# Mutating a minibinder against a type I restriction enzyme S subunit

The surface covered by this binder consisted mostly of target helices, with hydrophobic side chains lying among charged ones and the target's N-terminus at one edge. The target was the S subunit of a type I restriction enzyme from Bacteroidales, possibly just one domain of it.

Target sequence: MNFIENNLGRIFSEAFHSGDPIKSEDINQNGLFPVFGGNGLRGYTDRYNQDGEYVIIGRQGAYCGNARYYKGKAFLTEHAIVAKPSSDYDVVYLSCLLSAINLSKFQGQSAQPGLSVKTLSNIEVRHHDCSTQKKIGSLLYNIDCKIALNRAINQNLAA

Starting binder, 85 residues: GSEKFDEFVEEMAEDAEDEAEELMEELEKLLKELKRLRKKGKGSEEEEEEAIREIKKVIIILLLFSGDDEAYLEYLMELVEENFR

A model of the two together, with the target as the first chain:
């Protein structure tokens, strides 16, 4: 098991940028794809600007600095940052690594409020090699799967 | 919650051996709490999600803190899996 010194800009080489603006009238509960902003899930819409596996980092708002794993089509607003690594990395592992770092402490280090991708890109981290990431990511993902299954069972049994 | 946990992470550099012991104790406590919350009707989804987030943070920190010890990774994996059996 080996450790690698790296920075977020090099890790998230496939995409590392803010999302796009969206009008509130385009967000509703019956849309096909979730809309993620600075306060997390805002609702749903019928278009997407991201797909695959990636980390969502809150740029501003209540979830500034929060990192979460997502897989699938979603619309990220300008108050959220997509962080997508090359396929060698494990995205579940990286989402947990970023969650353990207090990213919100890096806000306000540029002329713009909130977190900037330029500031985030220079953050140095130590991480496991990619084969080890896959093992750790599988462990972490199984925890999430067990809880999601328990929730589904409870919803079906609720009066 | 996460603010207290972030403070704990920042203190790791001051006394690595004592922090590792505290992290392991915290992990065991969190796993017991998750098991309690998983019992039918005991915990809310929010409480379970918070416990899961804290467990994952502690696991990652322990693994970064422990270095390259494969036996330690296997131990943590077994400890977590036992919680779900």
């Amino acid at each position: 098991m080996n450790f690698i010194e790296n920075n977020l800009g090099r890790i998230f080489s496939e995409a590392f940028h803010s999302g796009d603006p969206i009008k509130s009238e385009d967000i509703n509960q019956n849309g096909l794809f979730p809309v993620f902003g600075g306060n997390g899930l805002r609702g749903y819409t019928d278009r997407y600007n991201q797909d695959g596996e990636y980390v969502i980092i809150g740029r501003q708002g209540a979830y500034c600095g929060n990192a979460r794993y997502y897989k699938g089509k979603a619309f990220l607003t300008e108050h959220a940052i997509v962080a997508k690594p090359s396929s060698d990395y494990d995205v579940v592992y990286l989402s947990c690594l970023l969650s353990a770092i207090n990213l919100s402490k890096f806000q306000g280090q540029s002329a713009q409020p909130g977190l900037s991708v330029k500031t985030l890109s220079n953050i140095e981290v130590r991480h496991h090699d990619c084969s080890t990431q896959k093992k750790i990511g599988s462990l972490l993902y199984n925890i999430d799967c067990k809880i999601a299954l328990n929730r589904a069972i409870n919803q079906n049994l609720a009066a | 919650g996460s603010e207290k946990f972030d403070e704990f992470v920042e203190e790791m550099a001051e006394d690595a051996e004592d922090e590792a012991e505290e992290l392991m104790e915290e992990l065991e406590k969190l796993l017991k709490e998750l098991k309690r919350l998983r019992k039918k009707g005991k915990g809310s989804e929010e409480e379970e999600e918070e416990a899961i987030r804290e467990i994952k943070k502690v696991i990652i920190i322990l693994l970064l803190f422990s270095g390259d010890d494969e036996a330690y990774l296997e131990y943590l994996m077994e400890l977590v899996e036992e919680n779900f059996r």

All structures here were computed models, and all binding outcomes were predictions drawn from them rather than measurements.

Initially, the binder's second and third helices supplied most contacts, notably along the target helix running from Ile136 to Arg151. In each trial, a script mutated the best binder so far, called the template.

## Trial 1: Lys57→Glu, Asp68→Leu, Leu73→Phe, Phe84→Arg

After Lys57→Glu, Asp68→Leu, Leu73→Phe and Phe84→Arg, the predicted affinity was about the same. The larger Phe73 reached beyond target Ile136 to Met1 and Thr132, and Leu68 formed a backbone hydrogen bond with Met1. However, the binder shifted, position 57 left target Ser99, and position 84 left Ile143. Gains and losses may have cancelled, and the starting design remained the template.

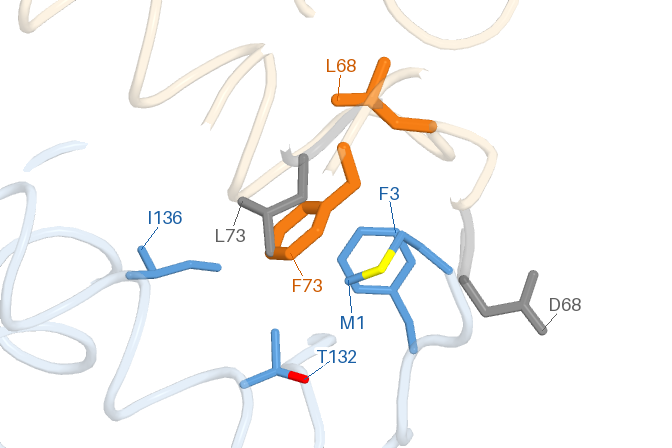
Leu73→Phe and Asp68→Leu near target Met1, Thr132 and Ile136, with old side chains gray, new ones orange and target residues blue. Only one of the repeated predictions is pictured each time, with dashes for its possible hydrogen bonds; a bond that most other predictions lack is treated as absent in the text.

## Trial 2: Ile52→Leu, Leu64→Phe, Asp68→Ala

Modelling Ile52→Leu, Leu64→Phe and Asp68→Ala gave tighter predicted binding. Leu64 had rested on target Phe3 and His128; with the binder repositioned, Phe64 lay against Tyr93, Cys96 and Leu97, a plausible home for a hydrophobic ring. Leu52 kept target Ile147 and exchanged Ile143 for Lys146, while Ala68 only grazed Met1. No single mutation could be credited, and all three entered the template.

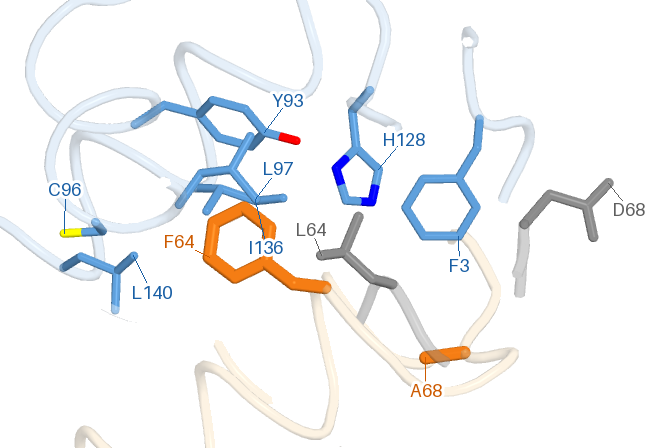
Leu64→Phe and Asp68→Ala, with target Phe3, Tyr93, Cys96, Leu97 and His128.

## Trial 3: Arg53→Tyr, Asp69→Val

With Arg53→Tyr and Asp69→Val in place, modelled binding was weaker than the template's. Tyr53 still leaned on target Ile147 and replaced a like-charge encounter with Arg151 by a hydrogen bond, which looked helpful. Loop position 69 was marginal to the interface before and after. The contacts did not explain the decline.

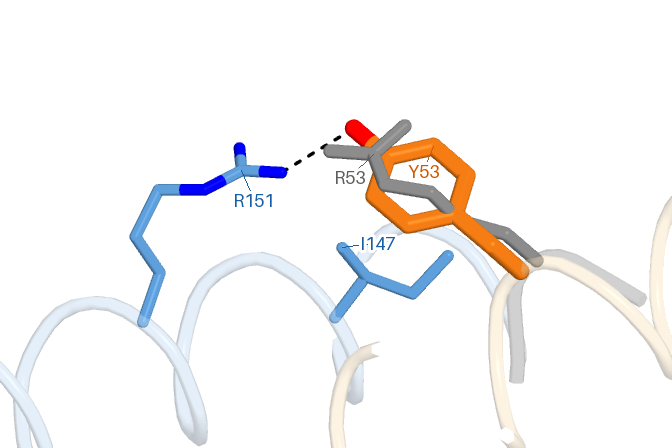
Arg53→Tyr beside target Ile147 and Arg151.

## Trial 4: Glu46→Arg, Ile59→His, Leu76→Phe

The variant carrying Glu46→Arg, Ile59→His and Leu76→Phe lost much predicted strength against the template. Ile59 had skimmed target Leu139, Leu140 and Ile143, whereas His59 pressed on Leu139, and binder Ile60 lost Leu140. Phe76 found no lasting partner, though Arg46 made a backbone hydrogen bond to target Asn154. A polar ring may have suited this hydrophobic strip poorly.

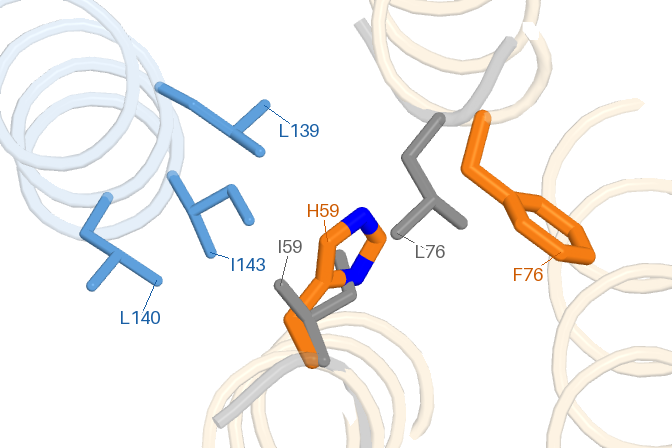
Ile59→His and Leu76→Phe near target Leu139, Leu140 and Ile143.

## Trial 5: Asp6→Lys, Leu52→Lys, Phe65→Ser, Ala68→Asp

After Asp6→Lys, Leu52→Lys, Phe65→Ser and Ala68→Asp, the expected affinity was lower. The binder moved, and Lys52 lay against target Ile143 and Asp144 instead of Lys146 and Ile147. Ser65 lost the phenylalanine's contact with target Ala100, Asp68 touched Met1, and Lys6 hardly engaged. Replacing two hydrophobic contact residues with polar ones was a possible cause.

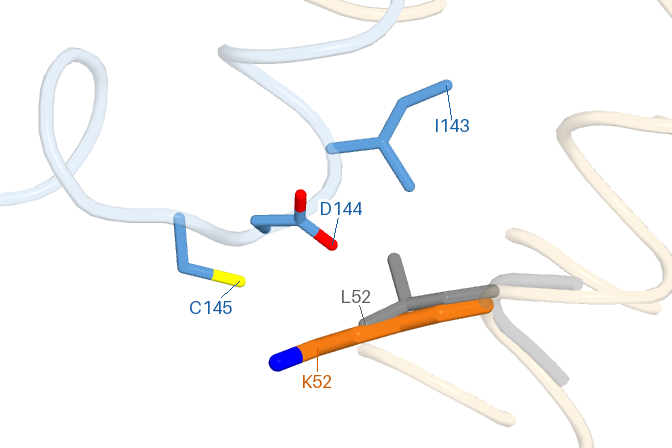
Leu52→Lys by target Ile143 and Asp144, with the old binder overlaid on the new pose.

## Trial 6: Asp6→Thr, Phe64→Met

Computed binding was essentially unaltered by Asp6→Thr and Phe64→Met. Methionine covered the same target residues as phenylalanine, Tyr93, Cys96 and Leu97, suggesting that this pocket accepted a flexible hydrophobic chain as well as a ring. Thr6 gained a hydrogen bond to target Glu124, while binder Glu48 lost one to Asn150. The template kept Phe64.

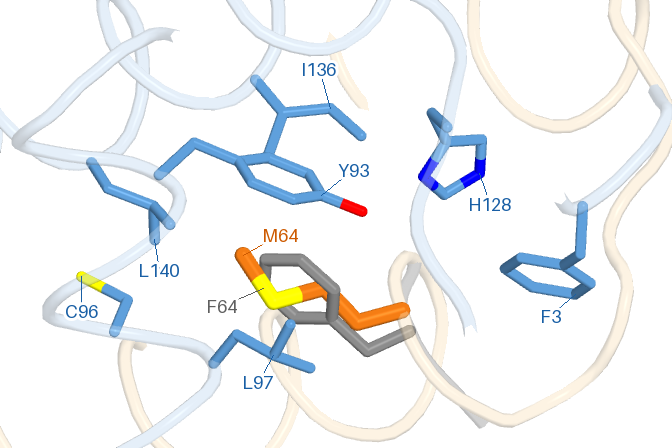
Phe64→Met among target Tyr93, Cys96 and Leu97.

## Trial 7: Phe64→Tyr, Phe84→Leu

With Phe64→Tyr and Phe84→Leu in place, predicted binding was stronger than the template's. Tyr64 retained the ring's contacts, added target Ile136 and Leu140, and hydrogen-bonded to the backbone of Tyr93. Leu84 stayed on target Ile143 and Lys146, gaining a backbone hydrogen bond to the latter. Tyrosine's combination of ring and hydroxyl probably suited the pocket, although its effect was not isolated. Both mutations were carried forward.

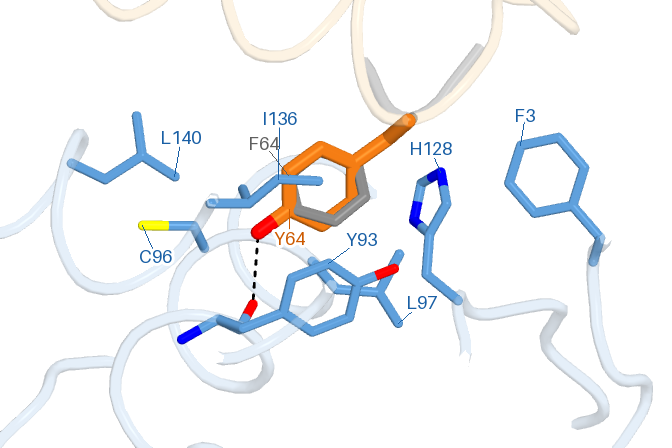
Phe64→Tyr with target Tyr93, Cys96, Leu97, Ile136 and Leu140.

## Trial 8: Asp6→Lys, Glu10→Ala, Glu70→Asp

The variant with Asp6→Lys, Glu10→Ala and Glu70→Asp roughly kept the template's predicted strength. None of these positions had held a persistent contact. Lys6 now formed a salt bridge with target Glu124, Asp70 brushed Met1, and Ala10 stayed clear. Peripheral salt bridges often add little because water competes for the charges, which may have applied here. The template stood.

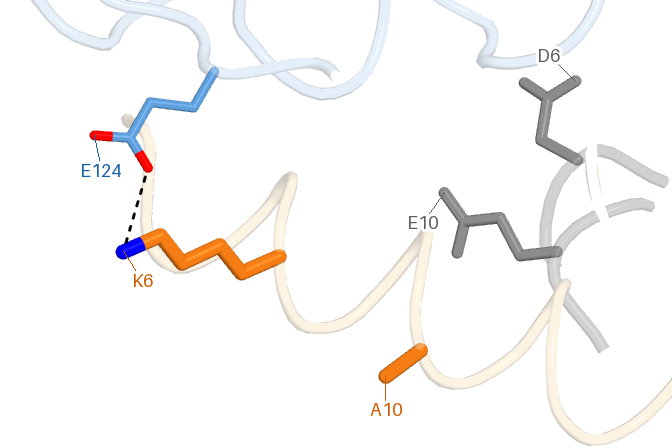
Asp6→Lys and Glu10→Ala with target Glu124, the old binder overlaid on the new pose.

## Trial 9: Asp6→Lys, Ile60→Val, Met77→Glu

After Asp6→Lys, Ile60→Val and Met77→Glu, the modelled affinity was about unchanged. Lys6 again paired with target Glu124, and the smaller Val60 still reached Leu140. Met77 had covered target Lys135, Ile136 and Leu139, but Glu77 made only glancing contact. Binder Glu70 took over from Glu74 in a salt bridge to Lys135. The lost packing carried no evident net cost, and nothing was adopted.

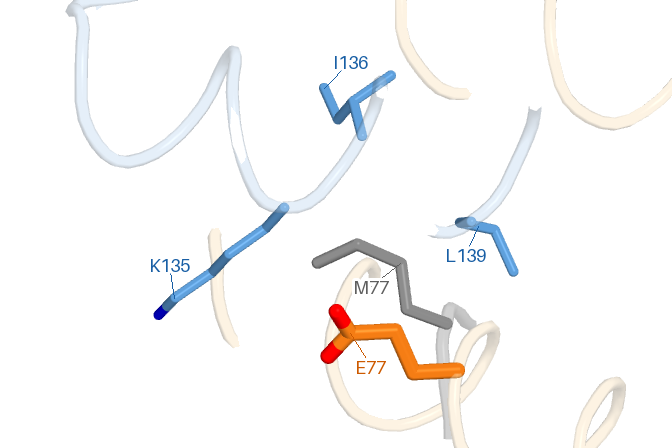
Met77→Glu near target Lys135, Ile136 and Leu139.

## Trial 10: Glu45→Asp, Glu49→Arg, Asp69→Leu

The prediction for Glu45→Asp, Glu49→Arg and Asp69→Leu was much weaker binding. Arg49 kept target Ile147 but lost the glutamate's salt bridge, bringing a positive charge where Arg151 had been paired with a negative one. The shorter Asp45 gave up packing against target Ile153 and Asn154, and Leu69 had no stable partner. Charge reversal and reduced reach could both have contributed.

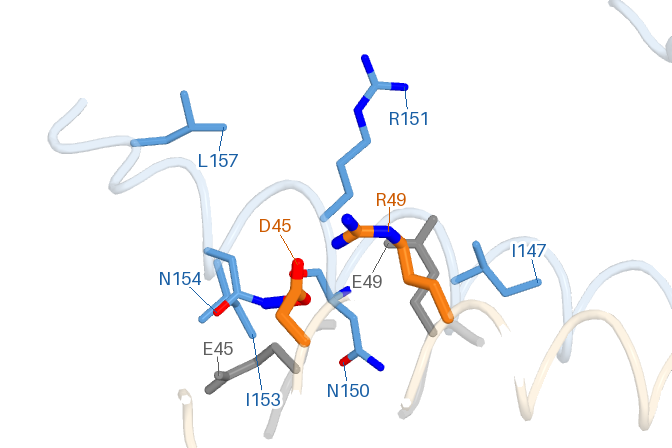
Glu49→Arg and Glu45→Asp opposite target Ile147, Arg151, Ile153 and Asn154.

## Trial 11: Lys57→Val, Ile59→Val, Ile60→Val, Leu73→Phe

With Lys57→Val, Ile59→Val, Ile60→Val and Leu73→Phe in place, computed binding was stronger than the template's. Leu73 had merely grazed target His128, whereas Phe73 spanned Met1, Thr132 and Ile136. The valines changed few contacts. Binder Ala68 gained a backbone hydrogen bond with Met1, and Lys56 regained packing against target Asp144. The ring may have filled spare space, but it had brought no net gain in trial 1, so context probably mattered. All four mutations joined the template.

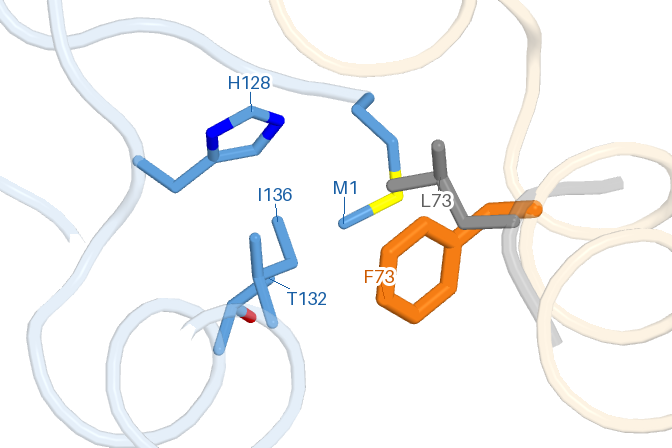
Leu73→Phe with target Met1, His128, Thr132 and Ile136.

## Trial 12: Val9→Tyr, Leu52→Ile, Lys56→Tyr, Asp69→Ala

The variant combining Val9→Tyr, Leu52→Ile, Lys56→Tyr and Asp69→Ala fell far below the template in predicted strength. Tyr56 lay on target Leu140 and Ile143 but could not replace lysine's salt bridge to Asp144. Ile52 lost target Lys146, and Ala69 made no lasting contact. Tyr9 newly reached target Ile101 and Arg126, apparently without compensating. The missing charge pair was one plausible cause.

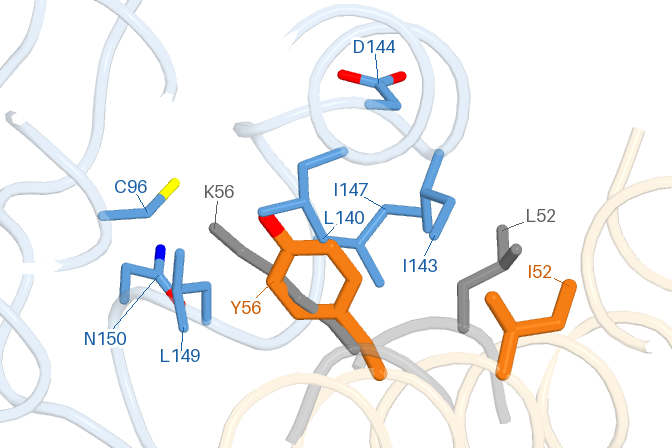
Lys56→Tyr and Leu52→Ile along target Leu140, Ile143, Asp144 and Ile147.

## Trial 13: Arg53→Asn, Asp69→Phe, Tyr75→Lys

After Arg53→Asn, Asp69→Phe and Tyr75→Lys, the predicted affinity dropped. Asn53 kept target Ile147, and position 75 remained outside the interface. Phe69 settled against target Met1, Phe3 and His128, yet binder Val60 lost Leu140, Met77 lost Ile136, and Ala68 lost its bond to Met1. Changing the loop aspartate may have disturbed the neighboring fit.

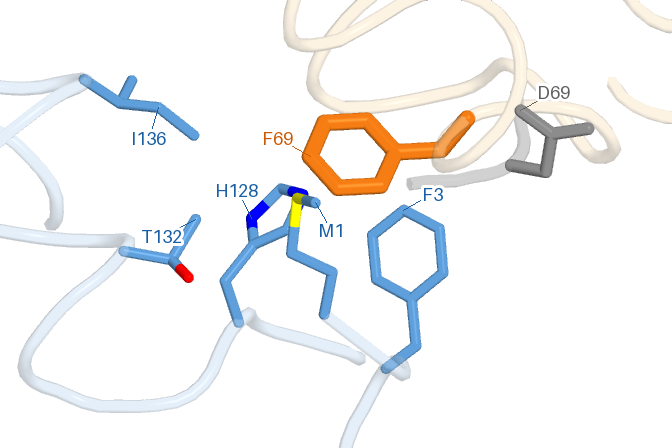
Asp69→Phe by target Met1, Phe3 and His128, with the old binder overlaid on the new pose.

## Trial 14: Arg53→Trp, Val80→Ile, Glu81→Gln, Leu84→Phe

Modelling Arg53→Trp, Val80→Ile, Glu81→Gln and Leu84→Phe gave far weaker predicted binding. Trp53 left target Ile147 for the target's Arg68, Tyr69, Ser95 and Cys96. Ile80 moved from Leu139 to Ile143, Phe84 from Ile143 and Lys146 to Ile147, and Gln81 remained marginal. The binder had slid, so these new contacts seemingly came at the expense of a better arrangement.

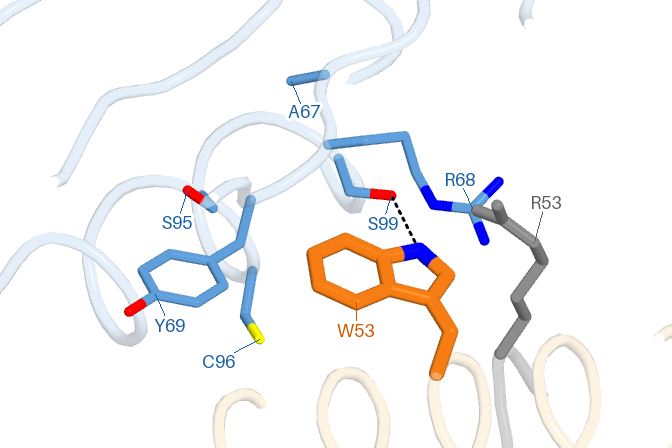
Arg53→Trp against target Arg68, Tyr69, Ser95 and Cys96, with the old binder overlaid on the new pose.

## Trial 15: Glu10→Ala, Asp18→Lys, Met77→Glu

With Glu10→Ala, Asp18→Lys and Met77→Glu in place, expected binding was much weaker than the template's. Positions 10 and 18 never steadily touched the target. Glu77 retained only Leu139 of methionine's partners, the binder shifted, and Phe73 lost target Thr132. Because Glu77 had been tolerated in trial 9, its lost packing alone did not explain so large a fall.

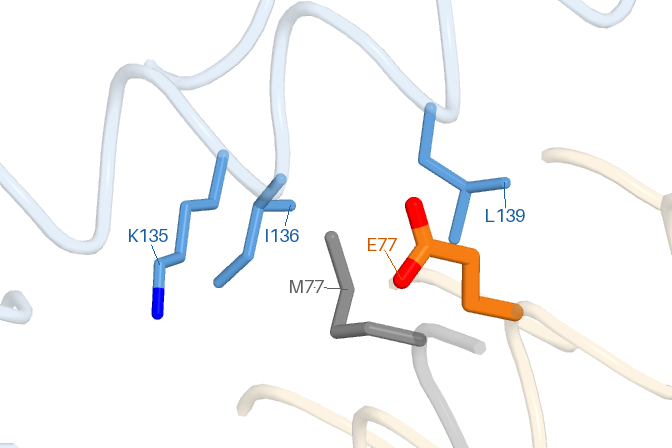
Met77→Glu beside target Lys135, Ile136 and Leu139.

## The resulting binder

The best design was the one from trial 11, with a confidently modelled interface and far stronger predicted binding than the start. It carried Ile52→Leu, Lys57→Val, Ile59→Val, Ile60→Val, Leu64→Tyr, Asp68→Ala, Leu73→Phe and Phe84→Leu.

Final sequence: GSEKFDEFVEEMAEDAEDEAEELMEELEKLLKELKRLRKKGKGSEEEEEEALREIKVVVVILLYFSGADEAYFEYLMELVEENLR

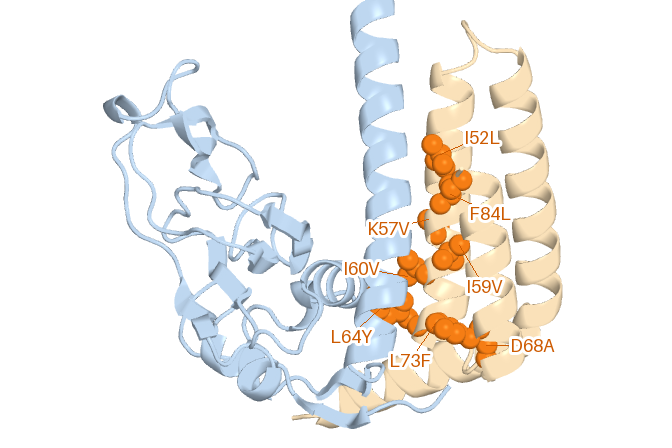
The whole final complex, with the target pale blue, the binder pale orange and side chains differing from the start as orange spheres.

## What this target wants from a binder

The predictions favored a hydrophobic center, with binder Tyr64 filling the target's Tyr93, Cys96 and Leu97 pocket and hydrogen-bonding to its backbone. Around it, they favored Phe73 by target Met1 and Ile136, Phe65 on Ala100, and aliphatic or methionine side chains at binder positions 52, 60, 63, 77, 80 and 84 along the target helix from Ile136 to Ile147. They also favored complementary charges, binder Glu49 for target Arg151 and Lys56 for Asp144, with Glu45 long enough to reach Ile153.

Since mutations always came in groups, the warnings were tentative. The models disfavored variants that broke those charge pairs, put polar residues at binder positions 52, 59 or 65, or replaced binder Arg53 or Asp69. Glutamate at 77 was unreliable, and extra contacts from the binder's first helix brought no predicted gain.